# Mutating a minibinder against a MogA/MoaB family protein

Our target was a MogA/MoaB family molybdenum cofactor biosynthesis protein from an Armatimonadota bacterium.

Target sequence: MIRVGVLSISSRSSRGDAEDAAGQRICALLPPGYCTTVEYSVVPNEVETIRVTLREWAARCDVVLTTGGTGLAANDITPEATRSVLDRECPGIAEAIRASGYARRPHAILSRGLAGTIGSCLVVNLPGGLVGVEEGMEVILPFLAHAVDVVKASGHH

Starting minibinder: QRRFRYRRLNKEEKKELVEFYKEEYKQVTDPEQKEQLRRVFKSRLRRYNLRGGGDDDDDDDEYDL

Computed backbone of the complex, before any changes:
């Protein structure tokens, strides 16, 4: 059973001014046969809030999926927070997500999402918004179980 | 979204959580970032806690970073 944390980065949703449709959609798209959501939170666009949450959850999750804060706006800081805590970056995951988005709409090229590991936890920045989350999940679900197996096995040399 | 119930932390997990945030707090010098950590910590305690009427909250709910 893969333990998943879902972290939604949205200042409006964190204040209760909007529903967290994107984060809730991630949870709904996780296959119940082999995934379980063990952490869910909506947080504002704050670097330390994102950083510390990723570090805390890496000890209890096999995967952390984030949504939001990956564009070029001044408060889009999820990639910076993520980069600061990754042990290893896995650029192929982020490239695949971006390429899938670009094939549908060109301005997806402006996404700055990352992916990689913190210890034995895989971290993936998904695009924001409901459509972005659905498309990002479509990209990663086919290999998610295998990636988790690889990352957990890397506890051996 | 019926599957997003926060689980309770046992005593060991709660102590580990508190120690984790205390260490993070010591390493941050910027006042704004310290305040962010304080808010996250309190939010985490409340979410895992659902135990505001709870059984093991009586000796460390007052913790402040």
């Amino acid at each position: 059973m893969i333990r998943v944390g879902v972290l939604s980065i949205s200042s409006r949703s964190s204040r209760g001014d909007a529903e967290d449709a994107a984060g809730q959609r991630i949870c709904a798209l996780l296959p119940p046969g082999y995934c379980t959501t063990v952490e869910y939170s909506v947080v504002p666009n704050e670097v330390e809030t994102i950083r510390v949450t990723l570090r805390e959850w890496a000890a209890r999750c096999d995967v952390v999926l984030t949504t939001g804060g990956t564009g070029l706006a001044a408060n889009d800081i999820t990639p910076e927070a993520t980069r600061s805590v990754l042990d290893r970056e896995c650029p192929g995951i982020a490239e695949a997500i971006r390429a899938s988005g670009y094939a549908r709409r060109p301005h997806a090229i402006l996404s700055r999402g990352l992916a990689g590991t913190i210890g034995s936890c895989l971290v993936v920045n998904l695009p924001g918004g409901l459509v972005g989350v659905e498309e990002g999940m479509e990209v990663i679900l086919p290999f998610l179980a295998h990636a988790v197996d690889v990352v957990k096995a890397s506890g051996h040399h | 979204q019926r599957r997003f119930r926060y689980r309770r932390l046992n005593k060991e997990e709660k102590k580990e959580l508190v120690e984790f945030y205390k260490e993070e707090y010591k390493q941050v010098t910027d006042p704004e970032q310290k305040e962010q950590l304080r808010r996250v910590f309190k939010s985490r305690l409340r979410r895992y806690n659902l135990r505001g009427g709870g059984d093991d909250d009586d000796d460390d709910d007052e913790y402040d970073l």

Every structure and binding outcome here was predicted from a computed interface, and none was measured.

## 1. R2F/R3P/L37V

The model suggested that R2F/R3P/L37V raised affinity above that of the starting design. In the binder's N-terminal loop, Arg2 had made no lasting contact, whereas Phe2 settled against the target's Gln24, Cys27 and Tyr40. Position 3 stayed unengaged, and in helix 2, Val37 gave up leucine's packing on target Val52 and only grazed Glu48. The new aromatic contact was the likeliest benefit, though we cannot separate the mutations. This variant became our template, the best design so far.

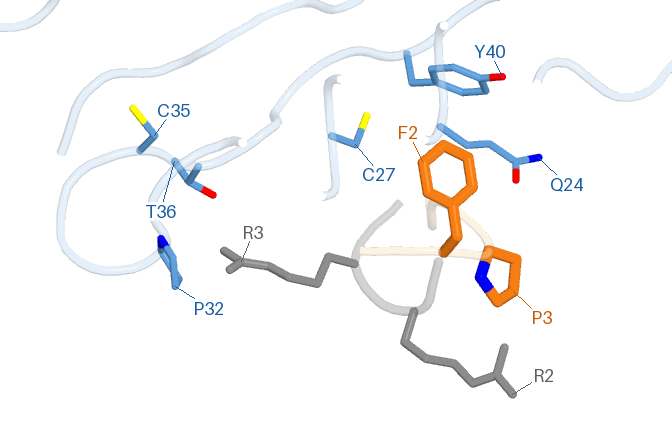
R2F and R3P near target Gln24, Cys27 and Tyr40, with old side chains gray, new ones orange and target residues blue. The close-ups each come from a single predicted structure, whose polar contacts are dashed; some don't hold up in repeat predictions, and the text doesn't count them.

## 2. F4W/F20L/Y48N

For F4W/F20L/Y48N, the predicted call was binding far weaker than the template's. Binder Phe4 had lain along the target's Thr37 to Tyr40, Phe20 in helix 1 had covered its Val52, Arg55 and Glu56, and Tyr48 in helix 2 had hydrogen-bonded to its Glu39. The variant could not be placed reliably, so the cause remained open.

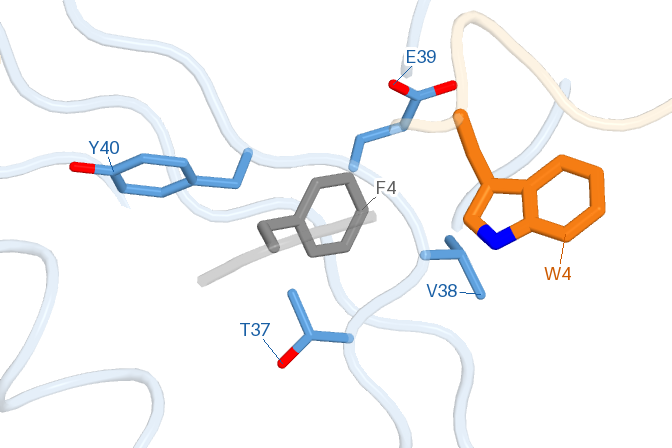
F4W, laid onto the template's pose, beside target Thr37 to Tyr40.

## 3. F4I/G54N/D60V

Predicted binding strength for F4I/G54N/D60V seemed about level with the template's. Ile4 kept the packing on target Thr37, Val38 and Glu39 but missed Tyr40, while tail positions 54 and 60 stayed unengaged. Binder Tyr6 gained packing and a hydrogen bond with target Glu39, and Phe2 lost target Cys27. Apparently position 4 could do without a ring here. We kept the template.

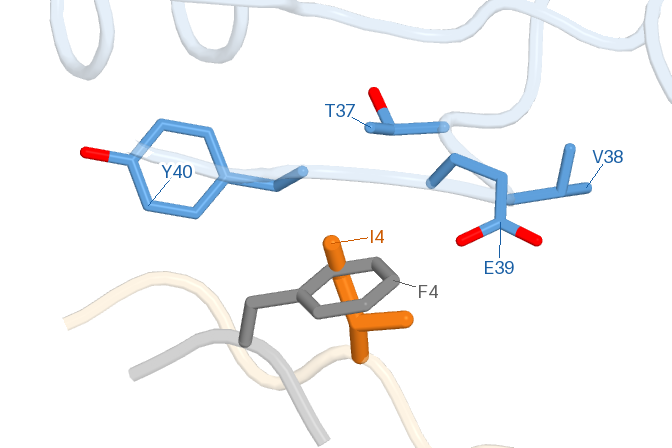
F4I beside target Thr37 to Tyr40.

## 4. L17K/V40F/R44L

Next came L17K/V40F/R44L, predicted to reduce binding sharply. Binder Leu17, in helix 1, had rested on target Glu56. In helix 2, Val40 had packed on target Thr49 and Val52, and Arg44 had formed salt bridges with Glu39 and Glu56. No dependable pose emerged, but leucine cannot make those bridges, and phenylalanine may have crowded valine's site.

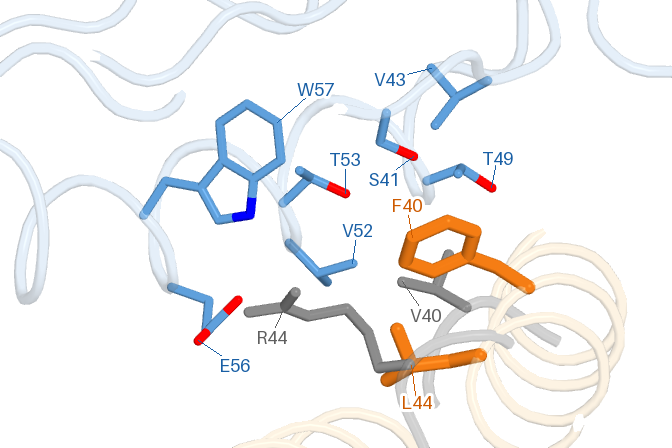
V40F and R44L near target Thr49, Val52, Thr53 and Glu56.

## 5. F20W/Q33F/R44K

F20W/Q33F/R44K was a large predicted loss for binding. It enlarged the binder's ring over target Val52, put another ring where Gln33 of helix 2 had met target Glu48, and swapped arginine for lysine at 44. Lysine keeps the charge but may span two carboxylates less well. With no trustworthy pose, that remained a guess.

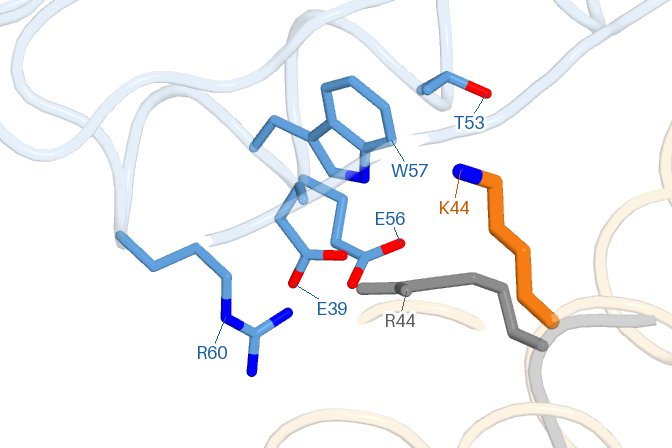
R44K, laid onto the template's pose, near target Glu39, Glu56 and Arg60.

## 6. F2P/Y6H/V40I

The model suggested that F2P/Y6H/V40I left affinity much lower than before. Pro2 lost phenylalanine's contacts, and His6 only brushed the target strand where Tyr6 had hydrogen-bonded to the Tyr40 backbone. Ile40 packed on target Glu48 and Thr49 but left Val52. Binder Glu24 and Gln36 also lost packing, and a new hydrogen bond from Arg44 to target Thr53 evidently did not compensate.

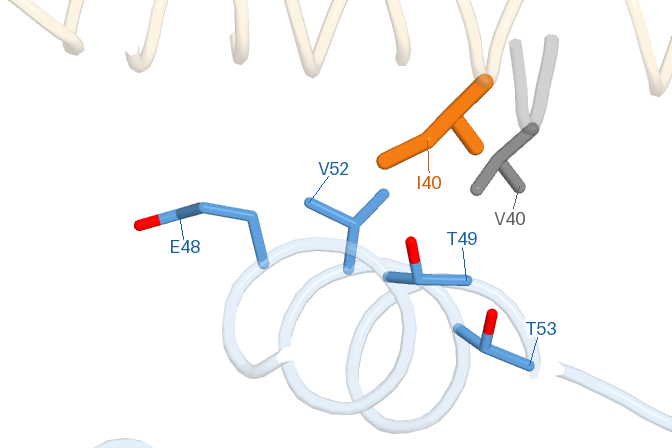
V40I among target Glu48, Thr49, Val52 and Thr53.

## 7. F4Y/E24V/Q36R

With F4Y/E24V/Q36R, the computed call was greatly weakened binding. Binder Glu24, in helix 1, had paired with the target's Arg51 and Arg55, which valine cannot do. Gln36, in helix 2, had packed on target Glu46 and Glu48 and hydrogen-bonded to the latter's backbone. The pose was too uncertain to judge either change, or the hydroxyl added at position 4.

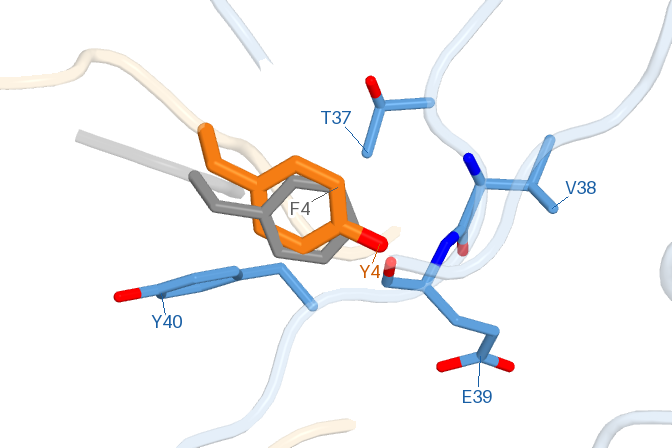
F4Y beside target Thr37 to Tyr40.

## 8. F20M/E24D/Q36K

Modelled binding strength for F20M/E24D/Q36K seemed far below the template's, and the complex was poorly defined. Asp24 kept the charge, but perhaps lacked the reach for the target's Arg51 and Arg55. Met20 also replaced a flat ring with a flexible chain, and Lys36 removed the amide that had bonded to the target's backbone.

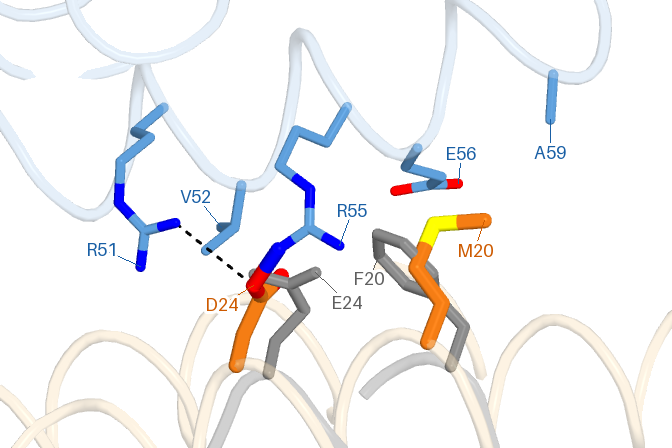
E24D and F20M near target Arg51, Val52, Arg55 and Glu56.

## 9. F20K/E24D/V40I

We then looked at F20K/E24D/V40I, where the prediction was a steep drop in binding. All three binder positions had packed on the target's Val52, so charge at 20, shortening at 24 and bulk at 40 may have disturbed one shared patch. The model offered no reliable arrangement to check this against.

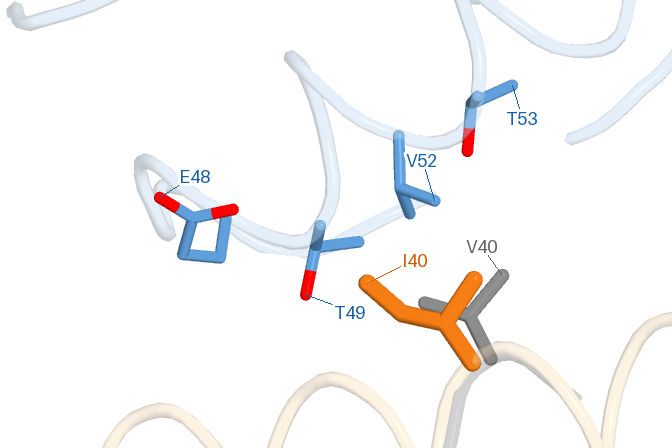
V40I, laid onto the template's pose, near target Thr49 and Val52.

## 10. Q1M/Q36R/R39K

Q1M/Q36R/R39K was computed to be a heavy loss for binding. Position 1 was unengaged either way. Arg36 still packed on target Glu46 but lost Glu48, including the backbone hydrogen bond, and Lys39 failed to keep arginine's salt bridge to Glu46. Positive charge alone apparently did not satisfy this acidic patch; geometry seemed to matter too.

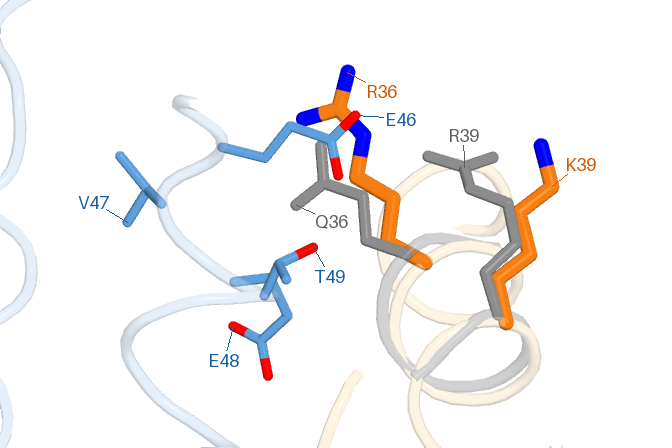
Q36R and R39K beside target Glu46 to Thr49.

## 11. F2Q/L17T/V40I

The model suggested that F2Q/L17T/V40I lowered affinity substantially. Gln2 held none of phenylalanine's contacts, and Thr17 traded packing on target Glu56 for a hydrogen bond to Arg60. Ile40 retained target Thr49 and Val52. Elsewhere, binder Glu24 lost its bridge to target Arg51 and its packing on Arg55, and Gln33 left target Glu48. Losing the Phe2 ring plausibly contributed.

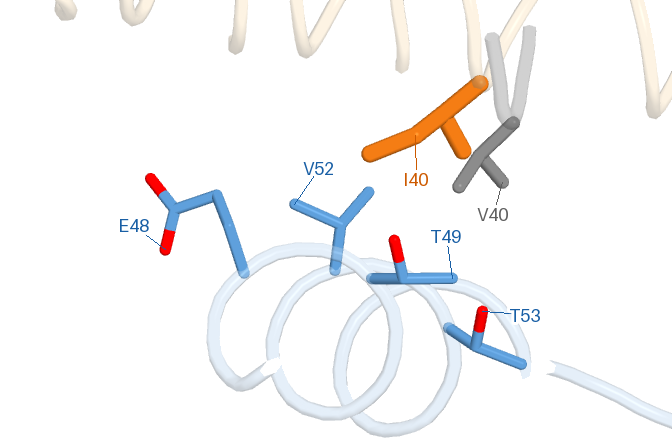
V40I among target Glu48, Thr49, Val52 and Thr53.

## 12. F2Y/Y21H/E24L

The predicted call on F2Y/Y21H/E24L was far weaker binding than the template's. Binder Tyr21, in helix 1, had packed on target Val52 and Glu56 and hydrogen-bonded to Glu56. Histidine offered a smaller ring, Leu24 removed the charge facing the target's arginines, and Tyr2 added a hydroxyl. No credible pose showed which mattered.

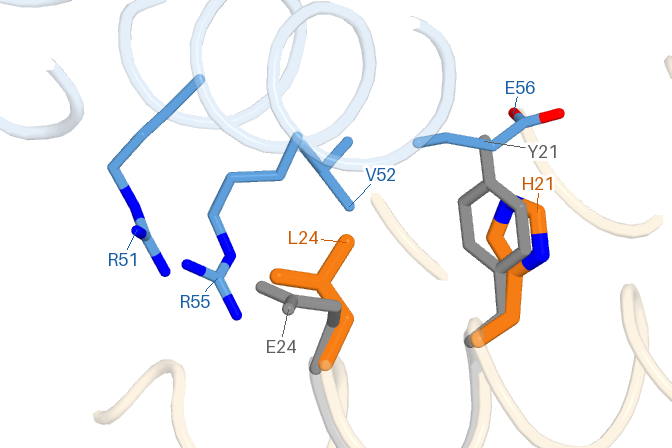
E24L and Y21H, laid onto the template's pose, near target Arg51, Val52, Arg55 and Glu56.

## 13. F2Y/L17M/V40M

Predicted binding strength for F2Y/L17M/V40M seemed much lower than the template's. These were conservative changes to binder residues that had packed on the target's Tyr40, Glu56 and Val52, respectively. Yet the model could not settle on a pose, and the old contacts did not explain so large a fall.

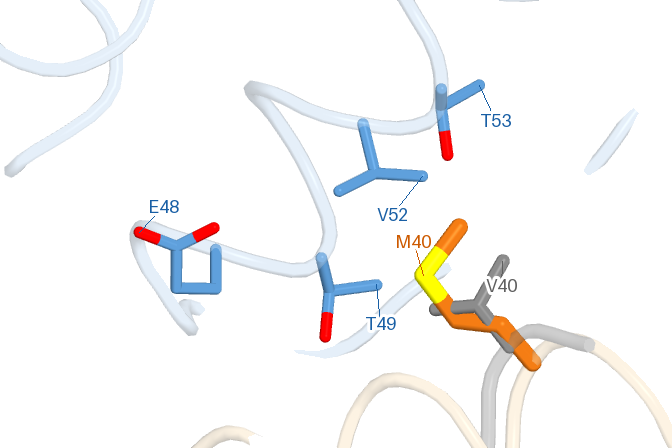
V40M among target Glu48, Thr49, Val52 and Thr53.

## 14. F4V/V28N/V40Y

Next was F4V/V28N/V40Y, predicted to cut binding severely. Val4 offered less surface to the target strand, and Asn28 made polar a loop residue that had packed on target Glu48. Tyr40 put a large ring where the binder's valine had met target Thr49 and Val52. Crowding was plausible, but the placement was too doubtful to tell.

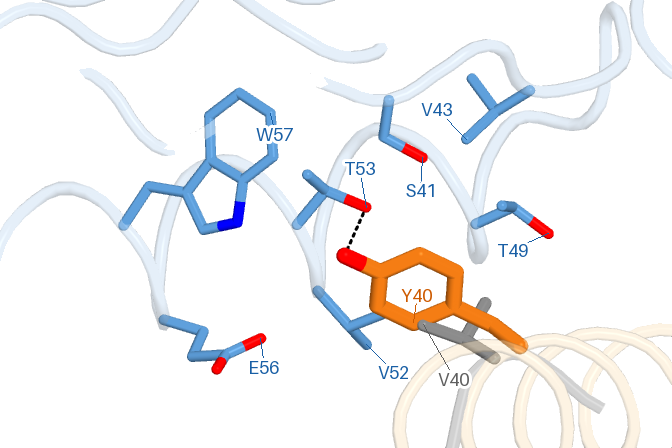
V40Y near target Thr49, Val52, Thr53 and Trp57.

## 15. Y21F/Q33H/R47Q

Y21F/Q33H/R47Q was a predicted gain for binding. Phe21 kept the packing on target Val52 and Glu56 without tyrosine's hydrogen bond. His33 held target Glu48 and added Val47, while Gln47 gave up arginine's hydrogen bond to target Ser41 and barely reached the strand. Binder Tyr6 gained a hydrogen bond to target Glu39. Histidine's broader packing may have helped, though no mutation was tested alone. This became the new template.

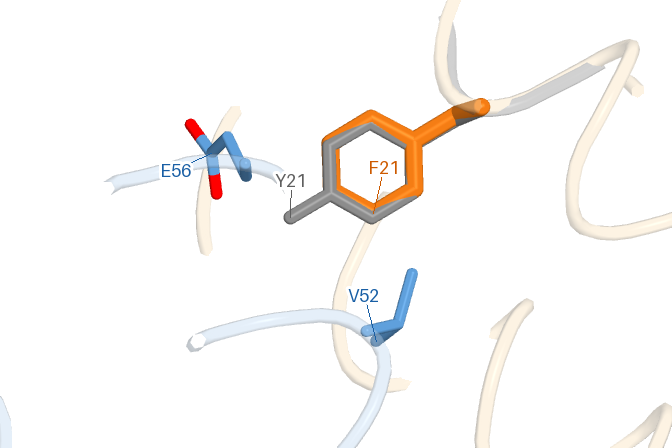
Y21F beside target Val52 and Glu56.

## 16. L9F/F21Y/V40L

The model suggested that L9F/F21Y/V40L left affinity roughly where it was. Phe9, at a previously unengaged loop position, packed on target Arg60, Tyr21 recovered its hydrogen bond to Glu56, and Leu40 kept Thr49 and Val52. Binder Tyr48 gained a hydrogen bond to target Arg60 as Tyr6 lost its own to Glu39. Leucine thus looked tolerable at 40, but the template stood.

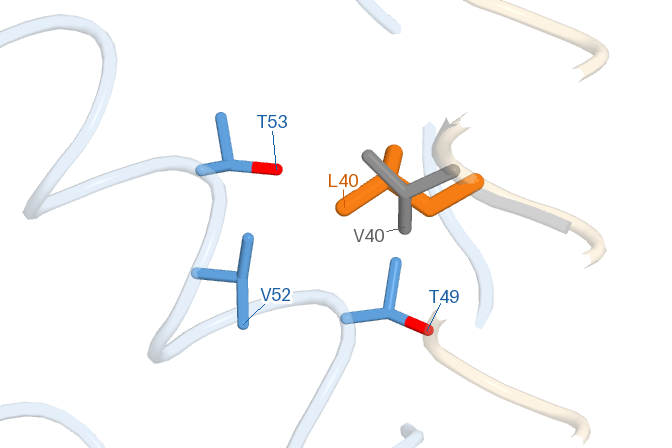
V40L near target Thr49, Val52 and Thr53.

## 17. F4V/L17R/F21P

For F4V/L17R/F21P, the computed call was binding far below the template's, with no convincing pose. Val4 shrank the side chain facing the target strand, and Arg17 replaced the leucine on target Glu56. Pro21 removed a ring from target Val52 and, lacking a backbone NH, may have disrupted the binder's helix 1.

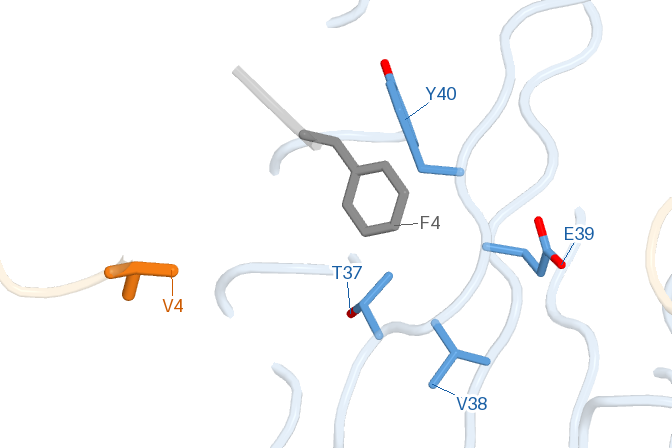
F4V, laid onto the template's pose, beside target Thr37 to Tyr40.

## 18. F20H/F21R/V40L

Modelled binding strength for F20H/F21R/V40L seemed far lower than the template's. His20 touched only target Glu56, and Arg21 formed a salt bridge with it, so both left Val52. The pose shifted: binder Phe41 reached target Val52, Tyr6 and Arg44 lost target Glu39, and Arg44 found Ser41 and Thr53. Since Leu40 kept its contacts and had been tolerated before, replacing the phenylalanines was the likelier cause.

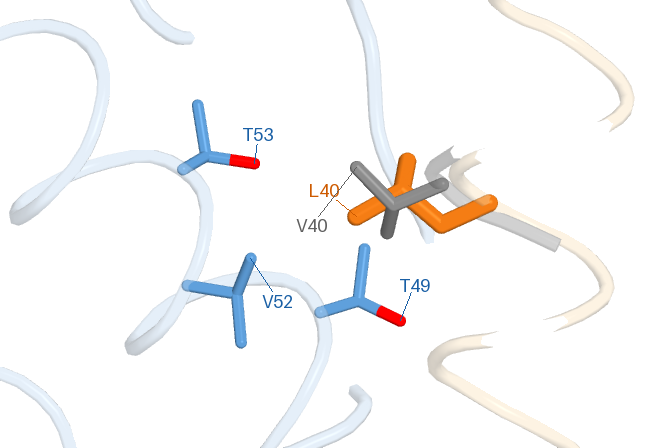
V40L near target Thr49, Val52 and Thr53.

## 19. F20E/Q27E/Y48W

We looked at F20E/Q27E/Y48W, and the prediction was greatly reduced binding. Glu20 put an acid where the binder's ring had covered target Val52 and Glu56, inviting repulsion from the latter. Trp48 removed the hydroxyl bonded to target Glu39, while position 27 had made no lasting contact. Without a reliable pose, these explanations stayed tentative.

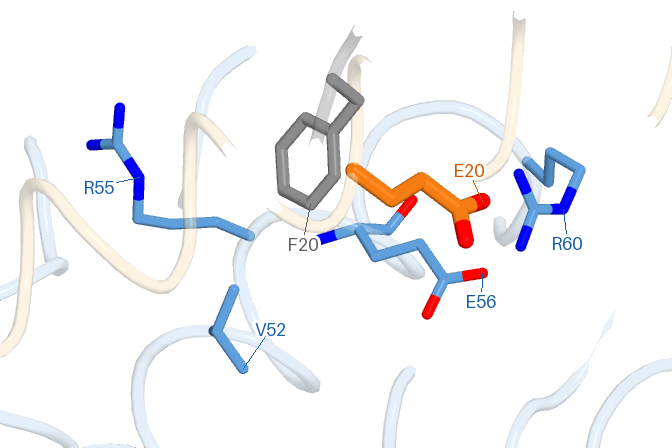
F20E, laid onto the template's pose, near target Val52, Arg55, Glu56 and Arg60.

## What the predictions favored

The best design was variant 15, which carried R2F/R3P/L37V and Y21F/Q33H/R47Q. It had a confidently modelled interface and was predicted to bind better than the start.

Final sequence: QFPFRYRRLNKEEKKELVEFFKEEYKQVTDPEHKEQVRRVFKSRLRQYNLRGGGDDDDDDDEYDL

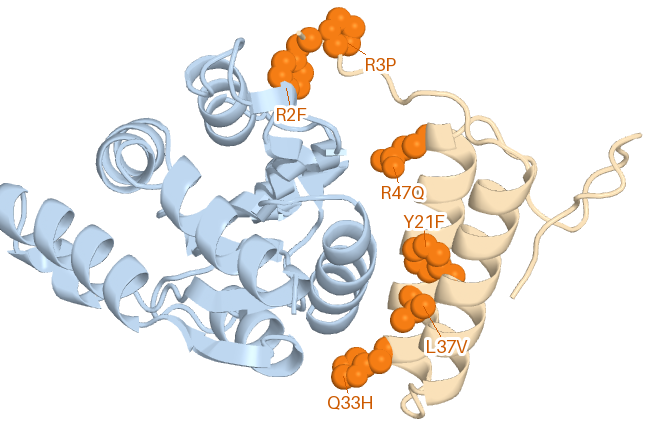
The whole final complex, with the target pale blue, the binder pale orange and side chains that differ from the start as orange spheres.

Because mutations always came in groups, these preferences are inferences. Along the target's Thr37 to Tyr40 strand, the predictions favored phenylalanine at binder position 2, phenylalanine or isoleucine at 4, and a hydrogen-bonding tyrosine at 6. Around target Val52 and Glu56, they favored hydrophobic cover: leucine at 17, phenylalanine at 20, phenylalanine or tyrosine at 21, and valine or leucine at 40.

Around that core, they favored polar side chains with the right reach. Binder Glu24 paired with target Arg51 and Arg55, Arg39 with Glu46, and Arg44 with Glu39 and Glu56, despite lying near the like-charged Arg60. Binder Gln36 bonded to the target's Glu48 backbone, His33 packed alongside, and Tyr48 bonded to target Glu39.

The predictions argued against losing the ring at binder position 2, replacing Phe20, putting charge or proline at 21, and placing aromatics at 40. Even the charge-preserving swaps, aspartate at 24 and lysine at 39 or 44, appeared only in variants predicted to bind far more weakly.